# Nanobody variants against APE_1986.1

The target was the uncharacterized protein APE_1986.1 from Aeropyrum pernix.

Target sequence: MRALIFGRFQPFHKGHLSIVKWAFERGYSELVFLVGMASENYTPRNPFTAGERIEMIRLSFLDAGLPLEKAITATIRTLETSIGSVYYVLSYVPRVDTILTRNPVIAKIFLDAGVNVERPPLFNRDEWRGEKIRMWIARGDDRWRSTVTPSTARFIEEIGGVERIRWSLASD

Starting nanobody: QLQLVESGGGLVQAGGSLRLSCTASGSTSVMGWFRQGPGKEREFVAYIIVRLGAPRYADSVKGRFTISRDNAKNTLYLQMNSLKSEDTAVYYCAADAVSRKPVIVWGKGTRVTVSS

Predicted complex (target, then binder):
Amino acid sequence: MRALIFGRFQPFHKGHLSIVKWAFERGYSELVFLVGMASENYTPRNPFTAGERIEMIRLSFLDAGLPLEKAITATIRTLETSIGSVYYVLSYVPRVDTILTRNPVIAKIFLDAGVNVERPPLFNRDEWRGEKIRMWIARGDDRWRSTVTPSTARFIEEIGGVERIRWSLASD
Amino acid sequence: QLQLVESGGGLVQAGGSLRLSCTASGSTSVMGWFRQGPGKEREFVAYIIVRLGAPRYADSVKGRFTISRDNAKNTLYLQMNSLKSEDTAVYYCAADAVSRKPVIVWGKGTRVTVSS
Repeated sequence: MRALIFGRFQPFHKGHLSIVKWAFERGYSELVFLVGMASENYTPRNPFTAGERIEMIRLSFLDAGLPLEKAITATIRTLETSIGSVYYVLSYVPRVDTILTRNPVIAKIFLDAGVNVERPPLFNRDEWRGEKIRMWIARGDDRWRSTVTPSTARFIEEIGGVERIRWSLASD
Repeated sequence: QLQLVESGGGLVQAGGSLRLSCTASGSTSVMGWFRQGPGKEREFVAYIIVRLGAPRYADSVKGRFTISRDNAKNTLYLQMNSLKSEDTAVYYCAADAVSRKPVIVWGKGTRVTVSS
């Protein structure tokens, strides 16, 4: 049974990883990560490339001891909330049985198209939000390091992601 | 206490070239250039992450401007080619000091005027 997780992952954080762990405990055998806004990068809202975001998913799996072969990644140029058709989204991913979403509009759209929907629990959502994590990075607030896995934090630093985010906000 | 001193601004005809320099008084982790045109907000031009050496450019200058750094002189350069009237601005050097809580430090700016 294959579940779809659709997001920007800017960055992939422990909130996302908590949903992943919950999904495997629920009996899903494979997870499909659809990376939205995949062509936007080096901007305040989307600092990381799609390739970098895919690397963060991979690193988070390794840090958590999760099997890489059960993660499938795909990219799409649009946001989840900008979908005009479920069929359009499904054309960018391999076969999925269920979408994992807390967005009721997206849930209804997928359900009406005959795709199963499951609502994952809320995992510290107020603390683990992409916007807040990016703001902490930009301000030099080290709390961002605890919001991602250790290998993800090192990767962000090694690719110059801290500087990238800080300087993207300075250009405003 | 990091200080940045820009130089190389001036008057140049459209289509011409100019090279800006910025010397830093201490160690930096990122260096770059911003500009502010008449009646406009300050905008990003280019930066370089010192340890990576890889530059990043604003779309408006890509292909025309080249940022580089001389490590021995602790000096940042901006080579500006194919200059246009819209490149007229005060150009500010900017840098992150190597520190526990990095803060962007700004130079006083150097004026570039591109005449038609």

All structures and binding effects described here came from computational prediction, and none was measured at the bench.

1. The first mutant made L52N+R56S+A94K in the starting nanobody, the initial working design. L52 had grazed target E158, I159 and G160, R56 had rested against target Y42, and A94 against target W167. Once these edits were made, the predicted interaction was undermined. No reliable binding pose emerged, possibly because a long, charged lysine was hard to accommodate beside the tryptophan ring.

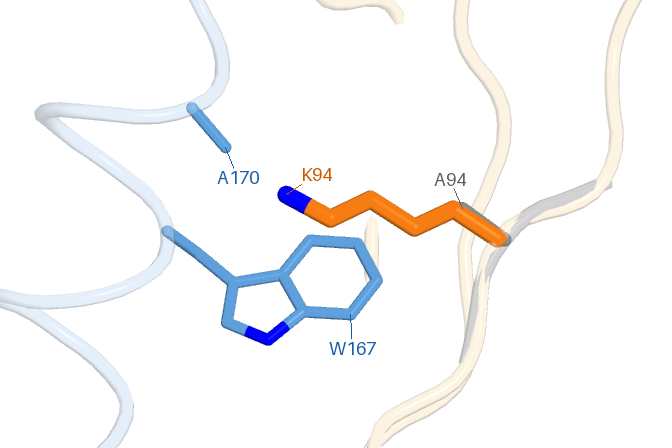
A94K is overlaid on the working design's pose near target W167 and A170, with the old side chain gray, the new one orange and target residues blue. Each close-up shows one of several predicted models, with close polar atoms joined by dashes; the text follows the consensus of the predictions, so the two can differ.

2. R51Y+D96E changed two polar contacts. R51 had hydrogen-bonded to the backbone of target E157, while D96 had formed a salt bridge with target R166 and both hydrogen-bonded to and leaned on target W167. The pair probably left the binder holding less tightly, according to the prediction. Its placement was uncertain, and neither edit could be blamed individually, though tyrosine may have been unable to reproduce arginine's hydrogen bond.

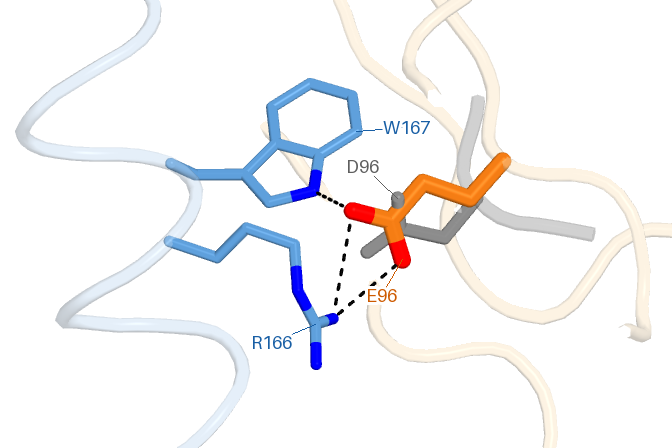
D96E is shown with target R166 and W167.

3. M31T+G32L+R51H replaced two residues that had brushed target W167, along with the arginine bonded to target E157. Basically, the edits pushed predicted binding far downward. The complex could not be modelled with confidence. Leucine may have crowded the space glycine left open, and histidine may have fallen short of the target backbone.

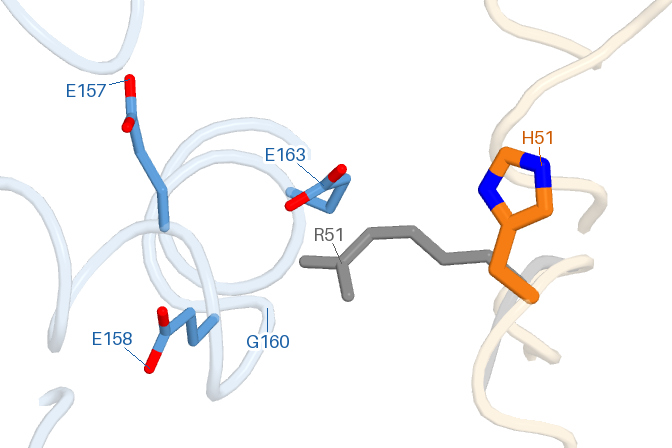
R51H is overlaid on the working design's pose near target E157, E158, G160 and E163.

4. R51S+A95D altered the same arginine and an alanine in marginal contact with target W167. This mutant was predicted to underperform the working design by a wide margin, and it found no convincing pose. Serine lacked arginine's reach and charge, while aspartate may have put a charge somewhere poorly solvated.

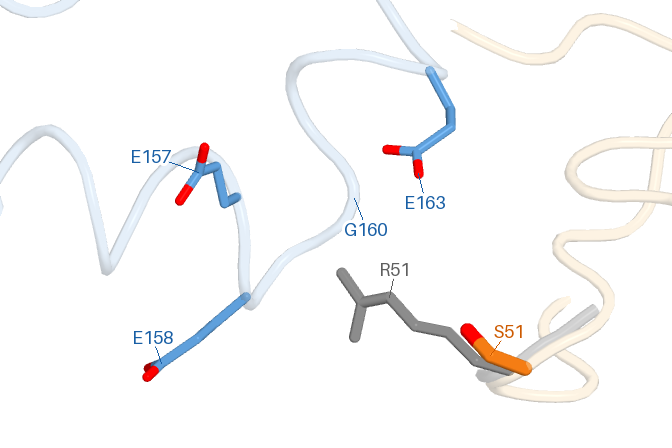
R51S is overlaid on the working design's pose near target E157, E158, G160 and E163.

5. In G32W+L52Q+D96L, G32 had skimmed target W167, L52 had skimmed target E158 to G160, and D96 had bonded to target R166 and W167. Introducing these edits was expected to lower binding sharply. New contacts could not be assigned, but leucine could form neither of aspartate's polar bonds, and tryptophan at binder position 32 was plausibly too bulky.

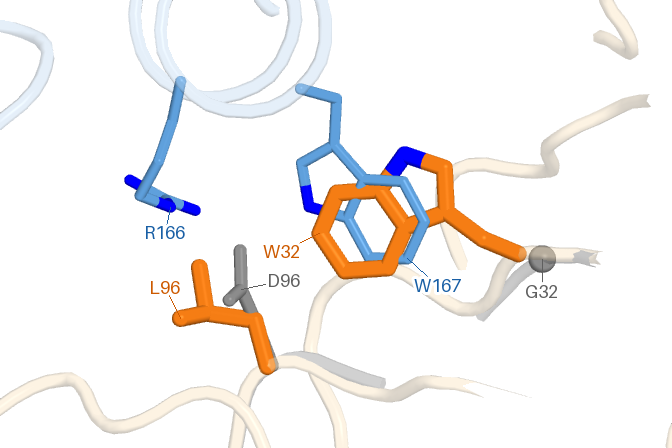
G32W+D96L is overlaid on the working design's pose near target R166 and W167.

6. L52H+A94W placed aromatic rings where leucine had lightly touched target E158 to G160 and alanine had sat against target W167. My read of the prediction was a probable large loss in affinity. No dependable pose resulted, perhaps because the new tryptophan competed for the space the target's own tryptophan needed.

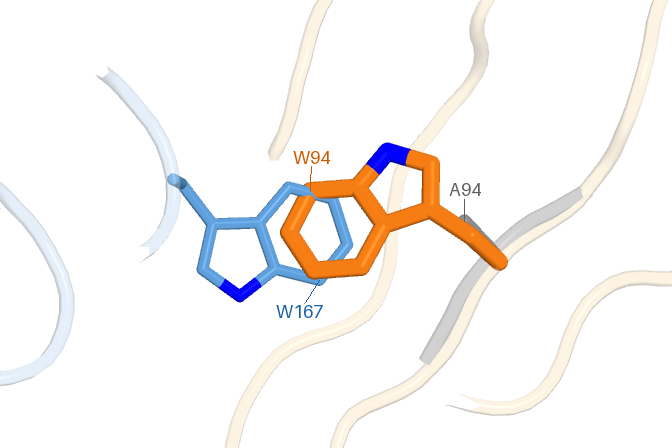
A94W is overlaid on the working design's pose near target W167.

7. R51K+A95K put lysines in place of the hydrogen-bond donor to target E157 and an alanine at the fringe of target W167. Once both were in, the modelled interaction was severely undermined, with no settled pose. Lysine kept the charge at binder position 51 but lacked arginine's broad hydrogen-bonding group. Alternatively, position 95 may have been intolerant of either charge.

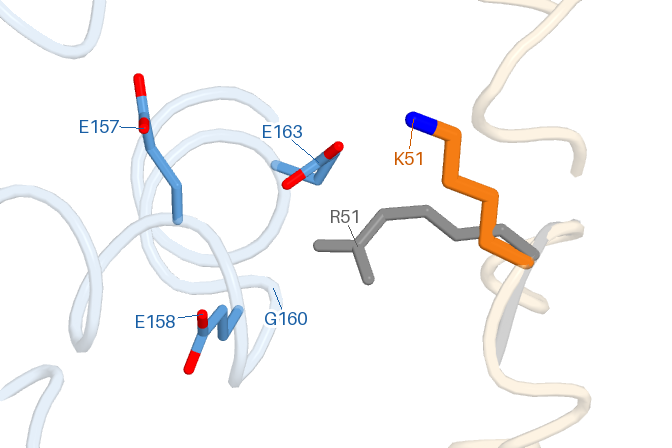
R51K is overlaid on the working design's pose near target E157, E158, G160 and E163.

8. R51F+D96R exchanged the binder's partners for target E157 and for target R166 and W167. By the prediction, this probably left the binder attached far less tightly, and its position was unresolved. Phenylalanine offered no side-chain hydrogen bond, and the new arginine would likely have repelled target R166.

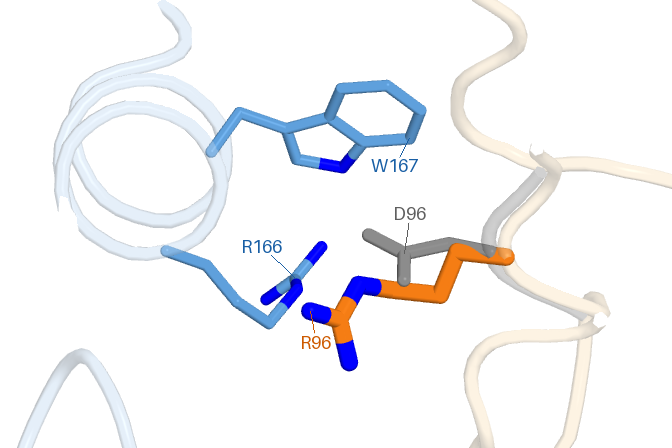
D96R is overlaid on the working design's pose near target R166 and W167.

9. A94L+A95F enlarged two alanines, the first of which had lain against target W167 while the second scarcely reached it. In essence, the pair drove computed binding steeply downward. No trustworthy pose was obtained. Since both replacements were hydrophobic, excess bulk seemed a likelier cause than a chemical mismatch with the tryptophan.

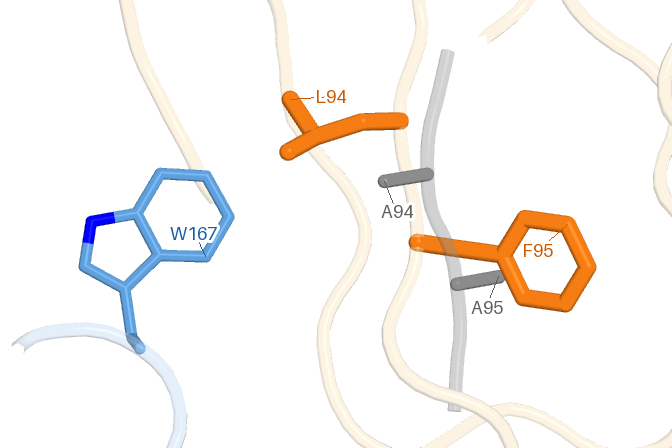
A94L+A95F is shown with target W167.

10. G53D+R100S changed two residues that had made no lasting contact with the target. The mutant was predicted to outbind the working design and took its place. Neither new residue made a lasting contact either, so the contacts did not explain the gain.

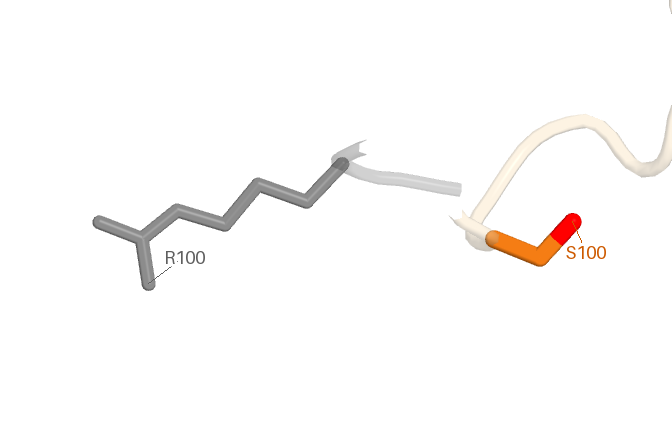
R100S is shown with the old binder overlaid on the new pose and no target residue near enough to draw.

11. R56Y+D96E replaced the arginine lying against target Y42 and the aspartate bonded to target R166 and W167. Introducing the pair raised predicted binding, and both edits were carried forward. Y56 still met target Y42, while E96 kept the aspartate's contacts and also pressed against target R166. Aromatic pairing or the longer acid could have helped. The result also suggested that R51Y had been the liability in mutant 2.

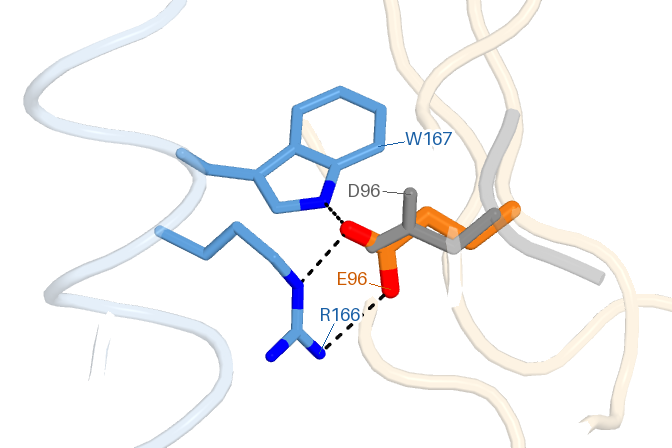
D96E is shown with target R166 and W167.

12. Y56W+I104K changed residues that had rested on target Y42 and W167, respectively. I read the computed result as a probable loss in affinity. Both replacements kept those partners, and binder F44 and Y47 gained contact with target S168. However, binder F34 lost target A170, and binder E96 lost its close packing with target R166. The interface may have shifted to accommodate the larger ring or the charged lysine.

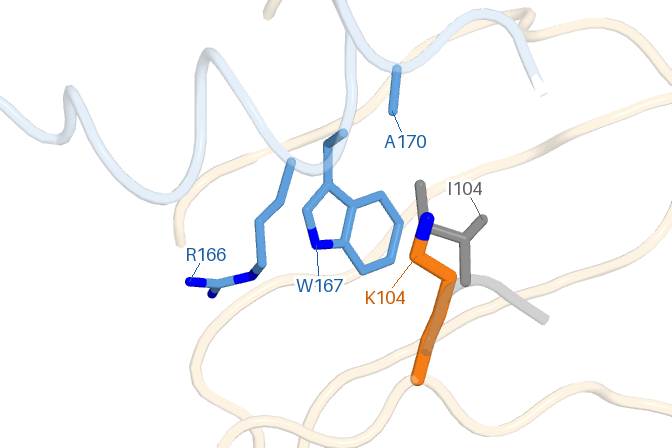
I104K is shown with target R166, W167 and A170.

13. G32A+R51Y altered the glycine at the edge of target W167 and the arginine that now formed a salt bridge with target E163 as well as its bond to E157. With these edits made, the predicted interaction was greatly weakened, and no clear pose remained. Losing both polar contacts was a plausible cause, although even an added methyl at binder position 32 might have caused crowding.

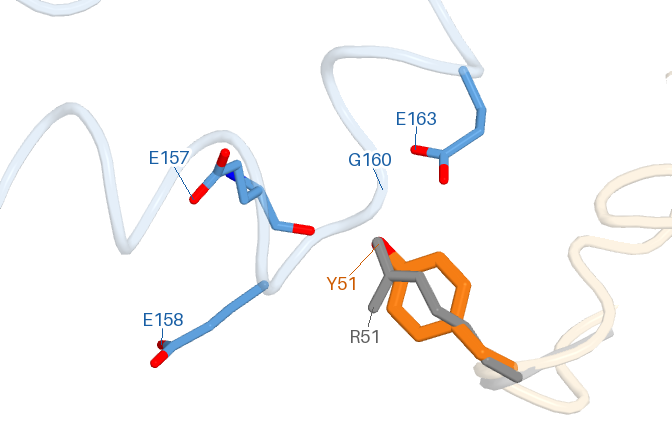
R51Y is overlaid on the working design's pose near target E157, E158, G160 and E163.

14. V30P+I49V+A94V reshaped the binder's nonpolar surface. V30 had lain against target E163 and W167, I49 against target G160 and E163, and A94 against target W167. The modelling indicated that this probably left binding much looser. No pose was well supported. Proline may have distorted the backbone, while the valines may have left a gap at 49 and too little room at 94.

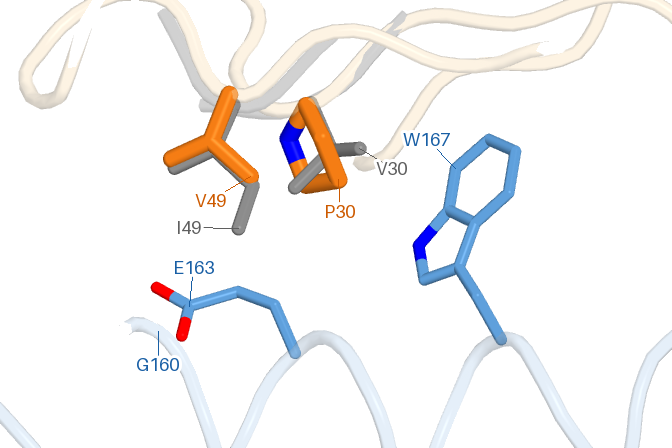
V30P+I49V is overlaid on the working design's pose near target G160, E163 and W167.

15. Y47S+R51K replaced a tyrosine flanking target W167 and the arginine holding target E157 and E163. Basically, the pair sent expected binding far downward, leaving the binder without a credible placement. Serine probably removed a wall beside the tryptophan, and lysine may have been unable to serve both of arginine's partners.

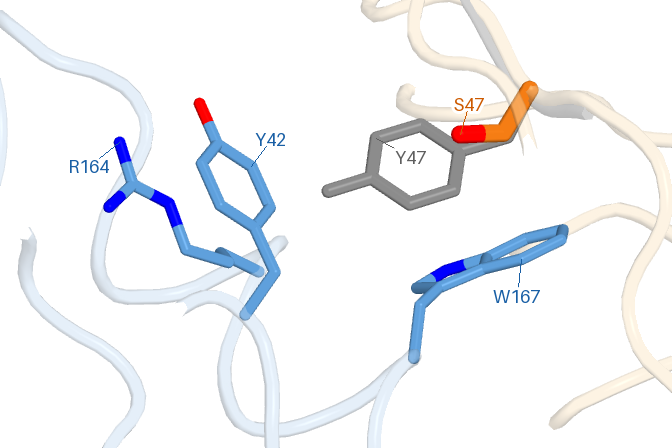
Y47S is overlaid on the working design's pose near target Y42, R164 and W167.

16. In A95V+E96D+K101Q, A95 had grazed target W167, E96 had engaged target R166 and W167, and K101 had lacked a stable partner. This mutant outbound the working design in the prediction and replaced it. V95 still only grazed the tryptophan, and D96 kept just the salt bridge, but binder Q101 and S99 gained backbone hydrogen bonds to target R166. Binder P102 reached target A138 and binder I104 reached target A170, while binder F34 and A94 lost their packing on target A170 and W167, respectively. The loop seemed to have settled more closely around target R166, though no single edit could be credited.

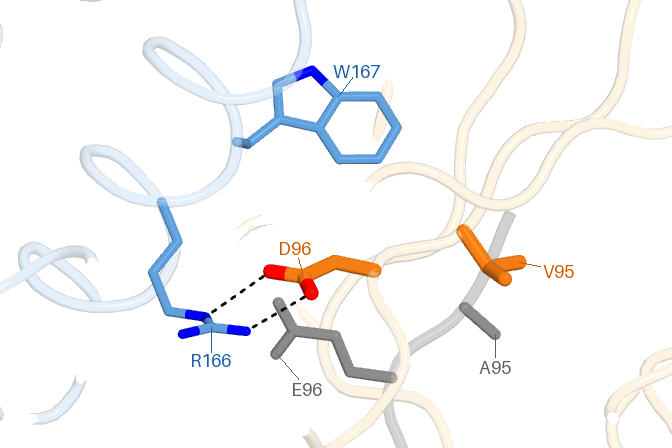
A95V+E96D is shown with target R166 and W167.

17. V95A+D96E+Q101P changed the valine bordering target W167 and two residues bonded to target R166. Introducing these edits lowered computed binding greatly. A95 remained marginal, E96 recovered its earlier contacts and binder A94 met target W167 again. But both backbone bonds to target R166 disappeared, P101 had no stable partner, and binder P102 left target A138. This sequence differed from mutant 11 only at position 101, suggesting that proline, being rigid and lacking a backbone NH, suited the loop poorly.

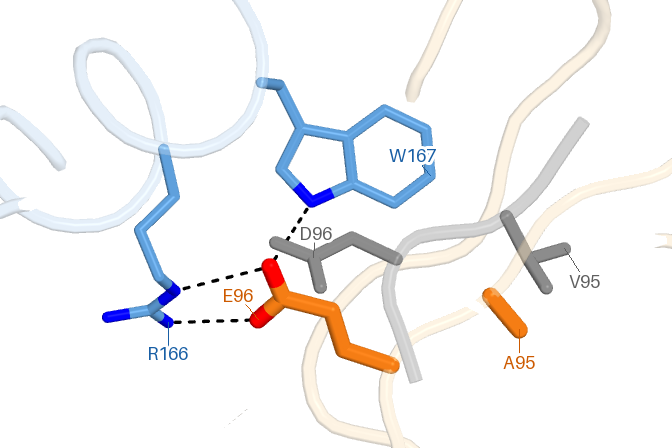
V95A+D96E is shown with target R166 and W167.

18. V103K+I104W replaced a valine just reaching target A170 and an isoleucine seated against target W167 and A170. My read of the model was a probable steep loss in affinity. The binding geometry was undetermined. Tryptophan may have been too large for isoleucine's niche, or lysine may have disturbed the loop.

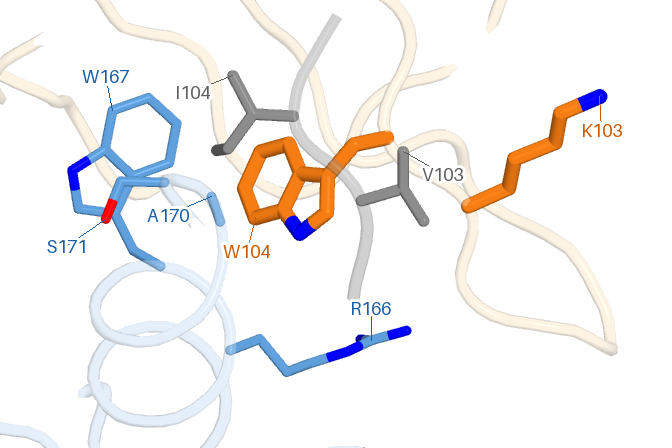
V103K+I104W is shown with target R166, W167, A170 and S171.

The best design overall was mutant 16, which differed from the start by G53D+R56Y+A95V+R100S+K101Q. It was predicted to bind far better than the start, with a confidently modelled interface.

Final nanobody: QLQLVESGGGLVQAGGSLRLSCTASGSTSVMGWFRQGPGKEREFVAYIIVRLDAPYYADSVKGRFTISRDNAKNTLYLQMNSLKSEDTAVYYCAVDAVSSQPVIVWGKGTRVTVSS

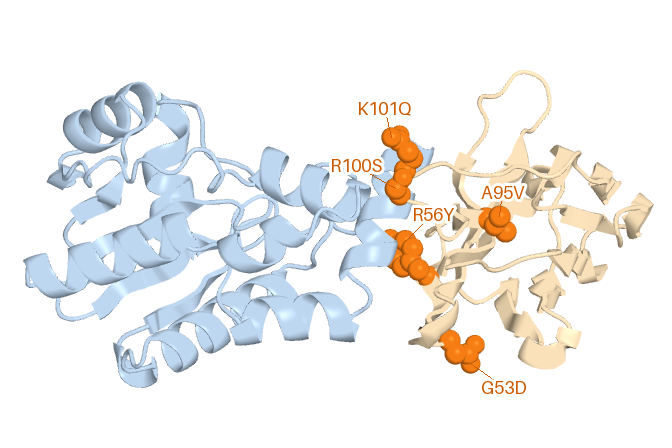
The final complex is shown with the target pale blue, the binder pale orange and side chains that differ from the start as orange spheres.

The predictions favored a binder that surrounded target W167 with nonpolar and aromatic side chains, supplied by V30, F34, Y47 and I104. They also favored holding target R166 with an acid at binder position 96, backbone hydrogen bonds from S99 and Q101, and packing from P102. Either acid appeared in an improved mutant, but aspartate accompanied the best loop arrangement. Elsewhere, binder R51 linked the backbone of target E157 with target E163, binder I49 covered target G160 and E163, and binder Y56 met target Y42.

The predictions disfavored every mutant that replaced binder R51 or I104, enlarged G32 or A94, or removed the acid at 96. Valine was accepted at 95, whereas mutants with a charge or phenylalanine there fared poorly, as did the one with proline at 101. Because edits always came in combination, these remained cautions inferred from groups of changes. Overall, the modelling favored leaving room for target W167 and preserving the charged pairs around it.